The target is restriction endonuclease subunit S from Paenibacillus, possibly a single domain of it.

Target sequence: MQLEQCASVTQGAFLNRIQTSPSSDAARLPLYTMKEMNEWLSSEPNIVPEHSQDVFVSKDRMGLLPIAREGLVLLSLTGQRAVALRQEHVGKLIPSNFAIIEPSEVLHPDYLEWFINEHPNSKKQLRVSTQGTSISALSIQMLRTLEIILPPMDEQVKVSIVHRLLHRKNRLVQERTILERHYATQTIIKNLKEENR

Starting nanobody, numbered sequentially along the chain: QVQLQESGGGLVQAGGSLRLSCAASGSISSFSVTGWYRQAPGKEREFVAGINFYDNTAYADSVKGRFTISRDNDTVYLQMNSLKPEDTAVYYCAADEEFYLDPDDPNIYWGQGTQVTVSS

Folding the sequences together gives this model.
Amino acid sequence: MQLEQCASVTQGAFLNRIQTSPSSDAARLPLYTMKEMNEWLSSEPNIVPEHSQDVFVSKDRMGLLPIAREGLVLLSLTGQRAVALRQEHVGKLIPSNFAIIEPSEVLHPDYLEWFINEHPNSKKQLRVSTQGTSISALSIQMLRTLEIILPPMDEQVKVSIVHRLLHRKNRLVQERTILERHYATQTIIKNLKEENR
Amino acid sequence: QVQLQESGGGLVQAGGSLRLSCAASGSISSFSVTGWYRQAPGKEREFVAGINFYDNTAYADSVKGRFTISRDNDTVYLQMNSLKPEDTAVYYCAADEEFYLDPDDPNIYWGQGTQVTVSS
């Protein structure tokens, strides 16, 4: 089944077409970024969170801009990885380096994230689409024709649960490792100070 | 090639209602935004309403609360209630593969227009 048969696929907004200077006629919007996507996908904890990048846009047609919400799946056109959006992403403007995928009722967003990122069939299709070029960017049309293995929804939910649990486990393990290194470093520093007294 | 065709215009008394439709010869779902502009005689073309691929909407202040834009897979609709003589204009369907629907952008697809006339 092709992706366009079970989801809607569009591209995010071209910032050079919509950005304006700050003014009373402009609205300030937080931007969804590649940095944010990469932090989520790598399971790296953000122990020192940074502010999202903001942009200013004209208010007159602002309601038509692609704004992140739960249930959407974003795919980086250059990185070829996907993230199902969650509550913390809500309200962010989606720029054009992302494809925006809205699954229909037969396709679970977390299953699609897993399928795109982890399933060997998907990885093979995406690799073939970009091999042999100096530009490794996907097109929206290539994504629309991506072949999806679509099991019944109850099986999609099982895959989604396992995928979310593994991601949460990996994130907790990385957080523990960072904290253990911090404690070990502080202990070494204290011991060195005591020896040099 | 995509062609847009409006229908549903006509003559109506003030306070009345009309429903405009816009159909594409291809697929409406290939556009990120669709919507309506209008042009009264001697005036510039002005934005009326738009709807994006995710059903988020925007309206001109002059029509908020009176007009409702909606869409299905093939057609965009503009429900116009509580019509005023000031709403008299040619209404144009517009479509954009991007999210801006800028009337000065040469890549905007336009319909031929449908006349709406509101008598006092």
């Amino acid at each position: 089944m092709q992706l366009e048969q079970c989801a809607s696929v569009t591209q995010g907004a071209f910032l050079n077409r919509i950005q304006t200077s700050p003014s009373s006629d402009a609205a300030r919007l937080p931007l969804y970024t590649m940095k944010e996507m990469n932090e989520w996908l790598s399971s790296e904890p953000n122990i020192v969170p940074e502010h999202s990048q903001d942009v200013f846009v004209s208010k007159d047609r602002m309601g038509l801009l692609p704004i992140a919400r739960e249930g959407l799946v974003l795919l980086s056109l250059t990185g070829q990885r996907a993230v199902a959006l969650r509550q913390e992403h809500v309200g962010k403007l989606i720029p054009s380096n992302f494809a925006i995928i809205e699954p229909s009722e037969v396709l679970h967003p977390d299953y699609l994230e897993w399928f795109i990122n982890e399933h060997p069939n998907s990885k093979k299709q995406l690799r073939v689409s970009t091999q042999g070029t100096s530009i490794s960017a996907l097109s929206i049309q290539m994504l629309r024709t991506l072949e999806i293995i679509l099991p019944p929804m109850d099986e999609q939910v099982k895959v989604s649960i396992v995928h979310r649990l593994l991601h949460r486990k990996n994130r907790l393990v990385q957080e523990r490792t960072i904290l253990e290194r911090h404690y070990a470093t502080q202990t070494i520093i204290k011991n060195l100070k005591e020896e040099n007294r | 090639q995509v062609q847009l065709q409006e229908s549903g215009g006509g003559l109506v008394q003030a306070g009345g209602s009309l429903r405009l439709s816009c159909a594409a010869s291809g697929s409406i779902s290939s556009f990120s935004v669709t919507g309506w502009y209008r042009q009264a005689p001697g005036k510039e073309r002005e934005f009326v309403a738009g709807i994006n691929f995710y059903d988020n909407t925007a309206y001109a202040d002059s029509v908020k609360g009176r007009f409702t834009i909606s869409r299905d897979n093939d057609t965009v609709y503009l429900q116009m209630n509580s019509l005023k003589p000031e709403d008299t204009a040619v209404y144009y369907c517009a479509a954009d593969e991007e999210f801006y629907l800028d009337p000065d952008d040469p890549n905007i697809y336009w319909g031929q227009g449908t006349q709406v006339t509101v008598s006092s």

All structures and binding outcomes here are computed predictions, not assay measurements.

## Step 1: F99W

In the starting design, the initial reference, CDR3 residue Phe99 rests against target Gly12, Leu65 and Pro66. The model predicts greatly improved binding for F99W, and this variant becomes the reference. Trp99 contacts target Thr10, Ala13 and Pro66 and hydrogen-bonds to the Gln11 backbone. The indole probably helps by combining a broader ring with an NH donor that phenylalanine lacks.

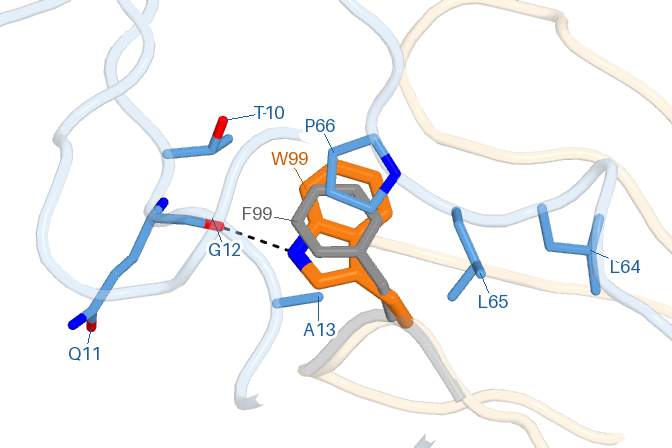
F99W beside target Thr10, Gln11, Ala13 and Pro66, with the old side chain gray, the new one orange and target residues blue. The close-ups each come from a single predicted structure, whose polar contacts are dashed; the text follows the consensus of the predictions, so the two can differ.

## Step 2: G50E

Gly50 in CDR2 only grazes target Leu64. The short version for G50E: likely much worse binding, so Gly50 stays. The variant has no reliably modelled binding position. A long, charged side chain plausibly finds no room next to the leucine.

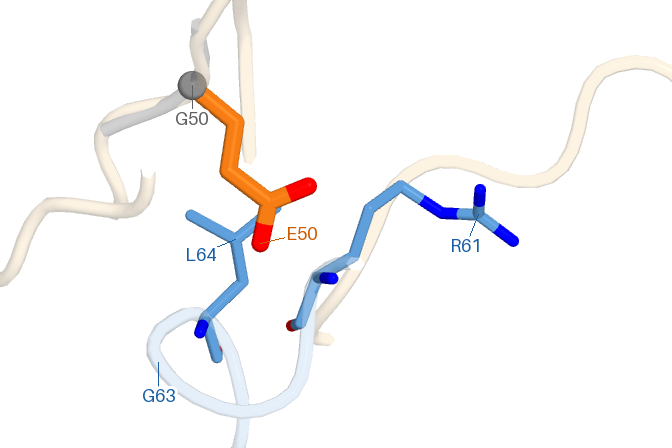
G50E, laid onto the reference pose, near target Arg61, Gly63 and Leu64.

## Step 3: L101Q

Leu101 in CDR3 makes faint contact with target Arg61 and Leu64. Relative to the reference, L101Q is likely detrimental to binding and is dropped. Gln101 forms a backbone hydrogen bond to target Arg61, and binder Tyr100 gains contact with target Phe14. These gains do not explain the loss, though a nonpolar side chain may better suit the leucine nearby.

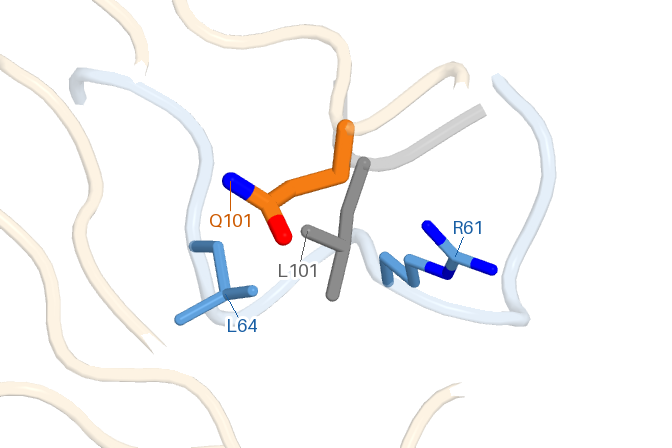
L101Q beside target Arg61 and Leu64.

## Step 4: Y100F

Tyr100 in CDR3 lies against target Arg17 and Ile18, hydrogen-bonds to the Phe14 backbone and makes a backbone hydrogen bond to Arg61. Modelling of Y100F indicates impaired binding, and the reference stands. Phe100 keeps the Arg17 and Ile18 contacts but neither hydrogen bond. A ring in this spot may be unfavorable without polar bonds to compensate.

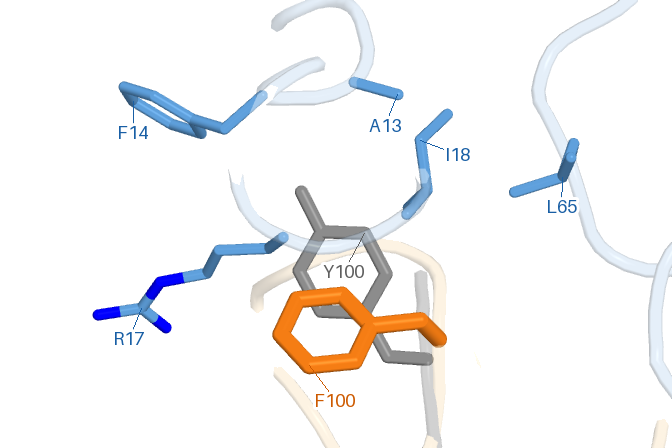
Y100F beside target Phe14, Arg17 and Ile18.

## Step 5: N52M

Asn52 in CDR2 touches target Leu64 and hydrogen-bonds to its backbone. In short, N52M likely binds much worse and is discarded. The model cannot place this variant with confidence. Methionine is longer and lacks the amide, so it probably removes a polar anchor.

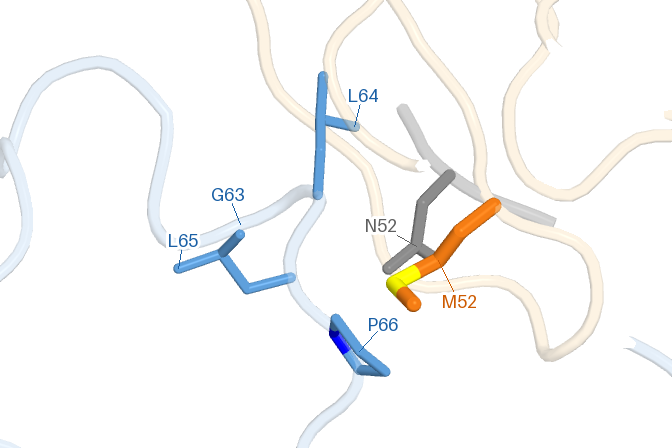
N52M near target Gly63, Leu64, Leu65 and Pro66.

## Step 6: D102E

Asp102 in CDR3 sits at the margin of target Arg17 and Arg61. D102E is likely harmful to binding compared with the reference, so Asp102 remains. The longer acid reaches target Arg61 and forms a salt bridge. The contacts leave the decline unexplained, but show that an added ion pair need not improve a prediction.

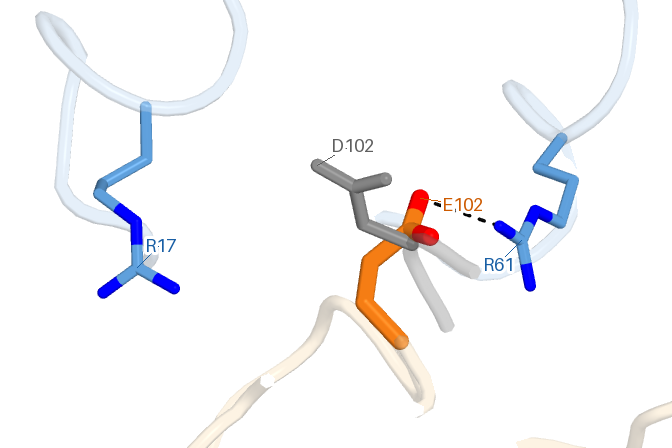
D102E with target Arg17 and Arg61.

## Step 7: N52I

This edit again replaces Asn52, the CDR2 residue bonded to the target Leu64 backbone. The model gives N52I greatly impaired binding, and it is not kept. Ile52 still touches target Leu64 but makes no hydrogen bond. Together with N52M, this suggests that nonpolar contact cannot substitute for the amide.

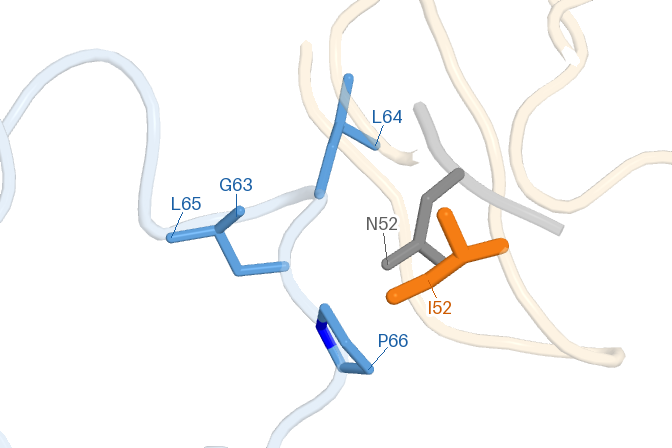
N52I near target Gly63, Leu64, Leu65 and Pro66.

## Step 8: Y100W

Binder Tyr100 contacts target Arg17 and Ile18, with hydrogen bonds to Phe14 and Arg61. The short version for Y100W: likely little change in binding, so the reference holds. Trp100 loses both bonds and meets target Ile18, Ser58, Arg61 and Leu65. The new surface contact may roughly offset what is lost.

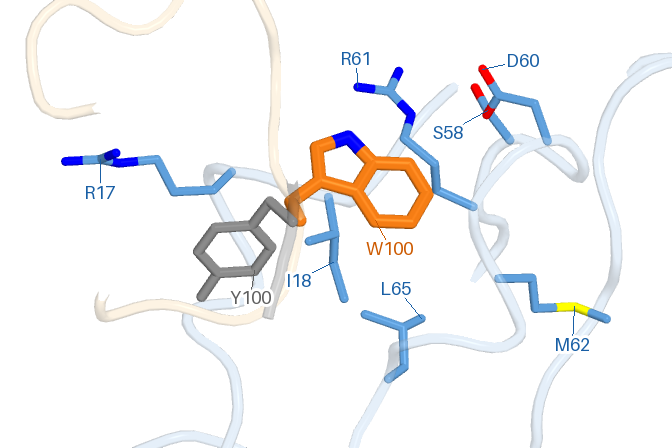
Y100W among target Arg17, Ile18, Ser58, Arg61 and Leu65.

## Step 9: G50H

Gly50 in CDR2 is at the edge of contact with target Leu64. Against the reference, G50H is likely very detrimental to binding and is set aside. His50 presses against Leu64, but framework Tyr37 loses its hydrogen bond to target Arg61, and framework Phe47 loses contact with Arg61 and Leu64. Bonds appear from binder Ser30 to target Arg144 and from binder Asn52 to the target Gly63 backbone. As with glutamate, added bulk probably pushes the target out of position.

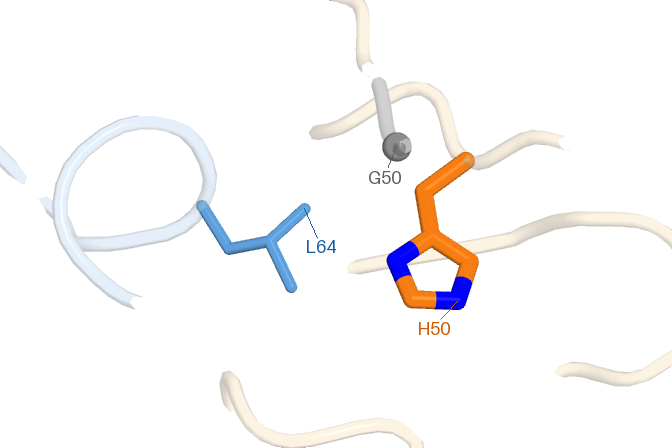
G50H beside target Leu64.

## Step 10: F53H

Phe53 in CDR2 lies over Ser8 and Thr10 on a target strand. The model predicts essentially unaltered binding for F53H, and Phe53 is retained. His53 touches and hydrogen-bonds to Ser8 but leaves Thr10, while binder Asp102 gains a salt bridge with target Arg17. These small polar residues seem to accept either ring.

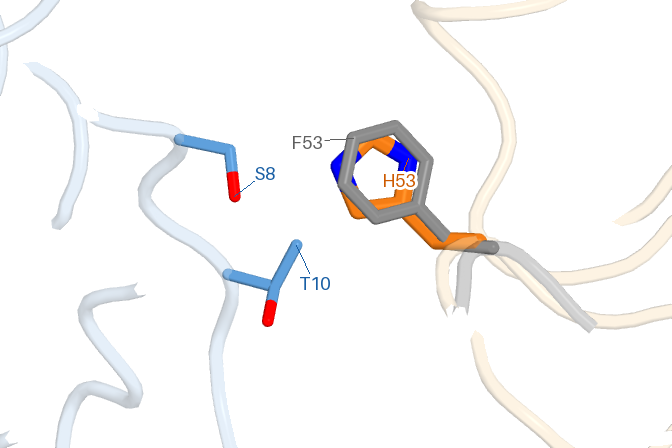
F53H beside target Ser8 and Thr10.

## Step 11: P103K

Pro103 in CDR3 only brushes target Arg61. In brief, P103K likely leaves binding about the same and is not adopted. Lys103 has no persistent target contact, although binder Tyr100 gains contact with target Ala13 and binder Asp102 pairs with target Arg17. The position is probably too peripheral to matter much.

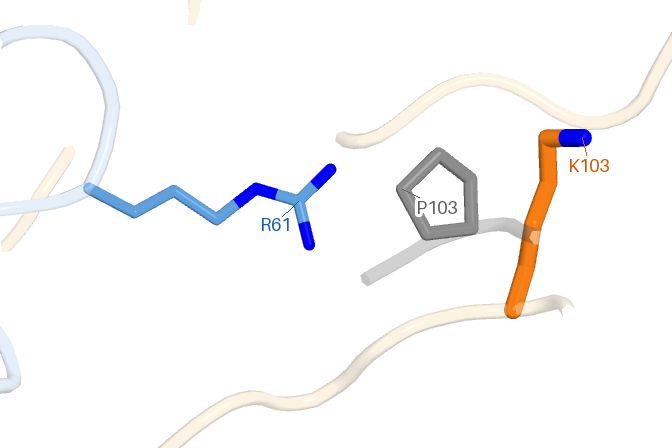
P103K near target Arg61.

## Step 12: Y54F

Tyr54 in CDR2 hydrogen-bonds to target Thr10 and contacts target Leu72, Ile100 and Glu102. Y54F is likely beneficial for binding, and F99W+Y54F becomes the reference. Phe54 gives up the hydrogen bond and settles against target Pro66, Leu72 and Ile100. This nonpolar patch plausibly prefers a plain ring, since a hydroxyl is costly to remove from water.

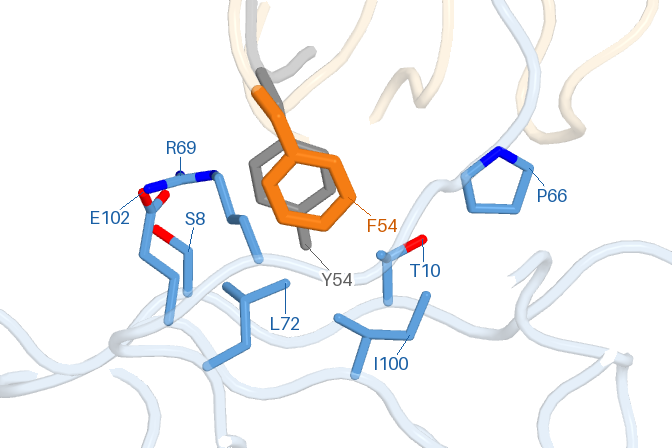
Y54F among target Thr10, Pro66, Leu72, Ile100 and Glu102.

## Step 13: Y100W

In the updated reference, binder Tyr100 still touches target Arg17 and Ile18 and bonds to Phe14 and Arg61. Predicted binding for Y100W is again about unchanged, and the edit is left out. Trp100 meets target Ile18, Ser58, Arg61 and Leu65 as before. Binder Leu101 gains a backbone hydrogen bond to target Arg61, and binder Ser32 loses its bond to target Thr10. The exchange again appears even.

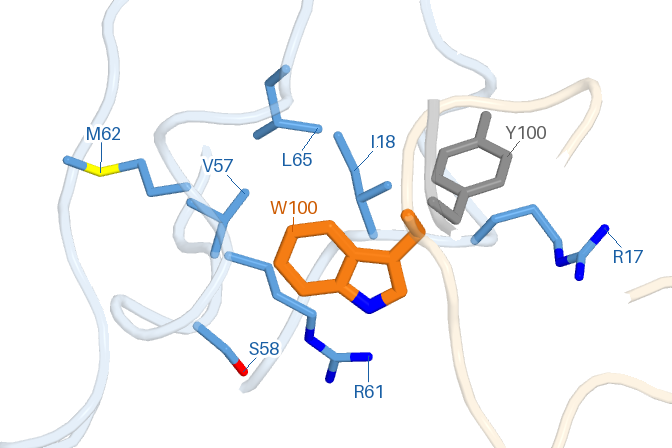
Y100W among target Arg17, Ile18, Ser58, Arg61 and Leu65.

## Step 14: Y100G

This edit removes the Tyr100 side chain from its place against target Phe14, Arg17 and Ile18. The short version for Y100G: likely better binding, making F99W+Y54F+Y100G the reference. Gly100 scarcely reaches Arg17 and Ile18, but binder Asp96 gains a salt bridge with target Arg17. Binder Phe47 adds contact with target Asp60, Phe54 trades target Leu72 for Thr10, and binder Ser32 loses its Thr10 bond.

Removing the ring may let CDR3 settle around Arg17. This would fit the whole series: a ring carries a cost that tyrosine's bonds or tryptophan's wider contacts partly repay, while phenylalanine offers neither.

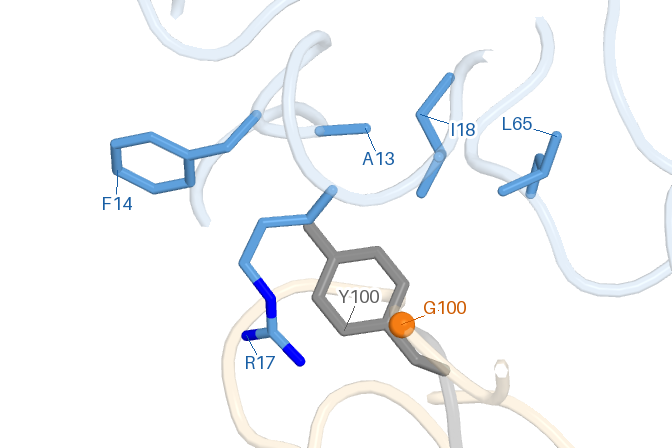
Y100G beside target Phe14, Arg17 and Ile18.

## Step 15: A58F

Ala58 in CDR2 rests against target Leu64. Relative to the reference, A58F is likely highly detrimental to binding and is rejected. Phe58 spreads over target Arg61, Gly63 and Leu64, and binder Gly100 gains a backbone hydrogen bond to Arg61. However, binder Phe47, Phe54 and Asp96 lose their respective contacts with target Asp60, Thr10 and Arg17. The ring probably displaces a closely fitted loop, disturbing the wider interface.

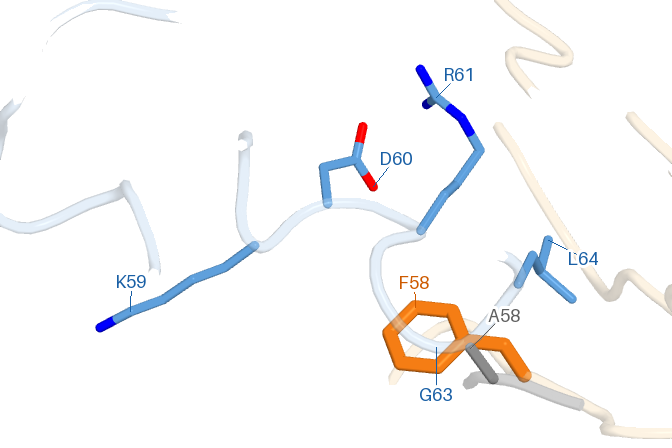
A58F beside target Asp60, Arg61, Gly63 and Leu64.

## Final design and target preferences

The best design is F99W+Y54F+Y100G, with a confidently modelled interface and predicted binding far better than at the start.

Final sequence: QVQLQESGGGLVQAGGSLRLSCAASGSISSFSVTGWYRQAPGKEREFVAGINFFDNTAYADSVKGRFTISRDNDTVYLQMNSLKPEDTAVYYCAADEEWGLDPDDPNIYWGQGTQVTVSS

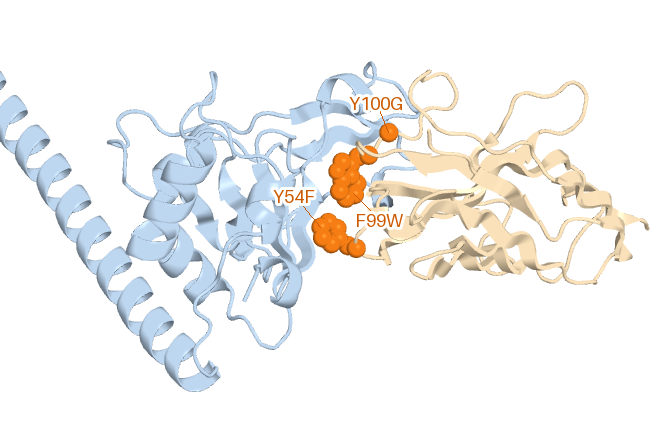
The final complex, with the target pale blue, the binder pale orange and side chains that differ from the start as orange spheres.

The predictions favor a close fit around target Leu64, supplied by binder Val33, Phe47, Asn52 and Ala58. Asn52 bonds to the leucine's backbone, and framework Tyr37 and Phe47 hold nearby target Arg61. Bulk at binder positions 50 and 58 and nonpolar replacements at 52 bring the largest predicted losses and are best avoided.

Along the target's Ser8 to Ala13 stretch and around Pro66, the predictions favor aromatic binder residues: tryptophan with its hydrogen bond at 99, phenylalanine over tyrosine at 54, and phenylalanine or histidine at 53.

Target Arg17 is met by the binder acids Asp96, Glu98 and Asp105, and glycine is favored over a ring at binder position 100. Leucine is preferred to glutamine at 101 and aspartate to glutamate at 102. Extra contacts alone do not ensure better predicted binding, particularly when they displace existing ones.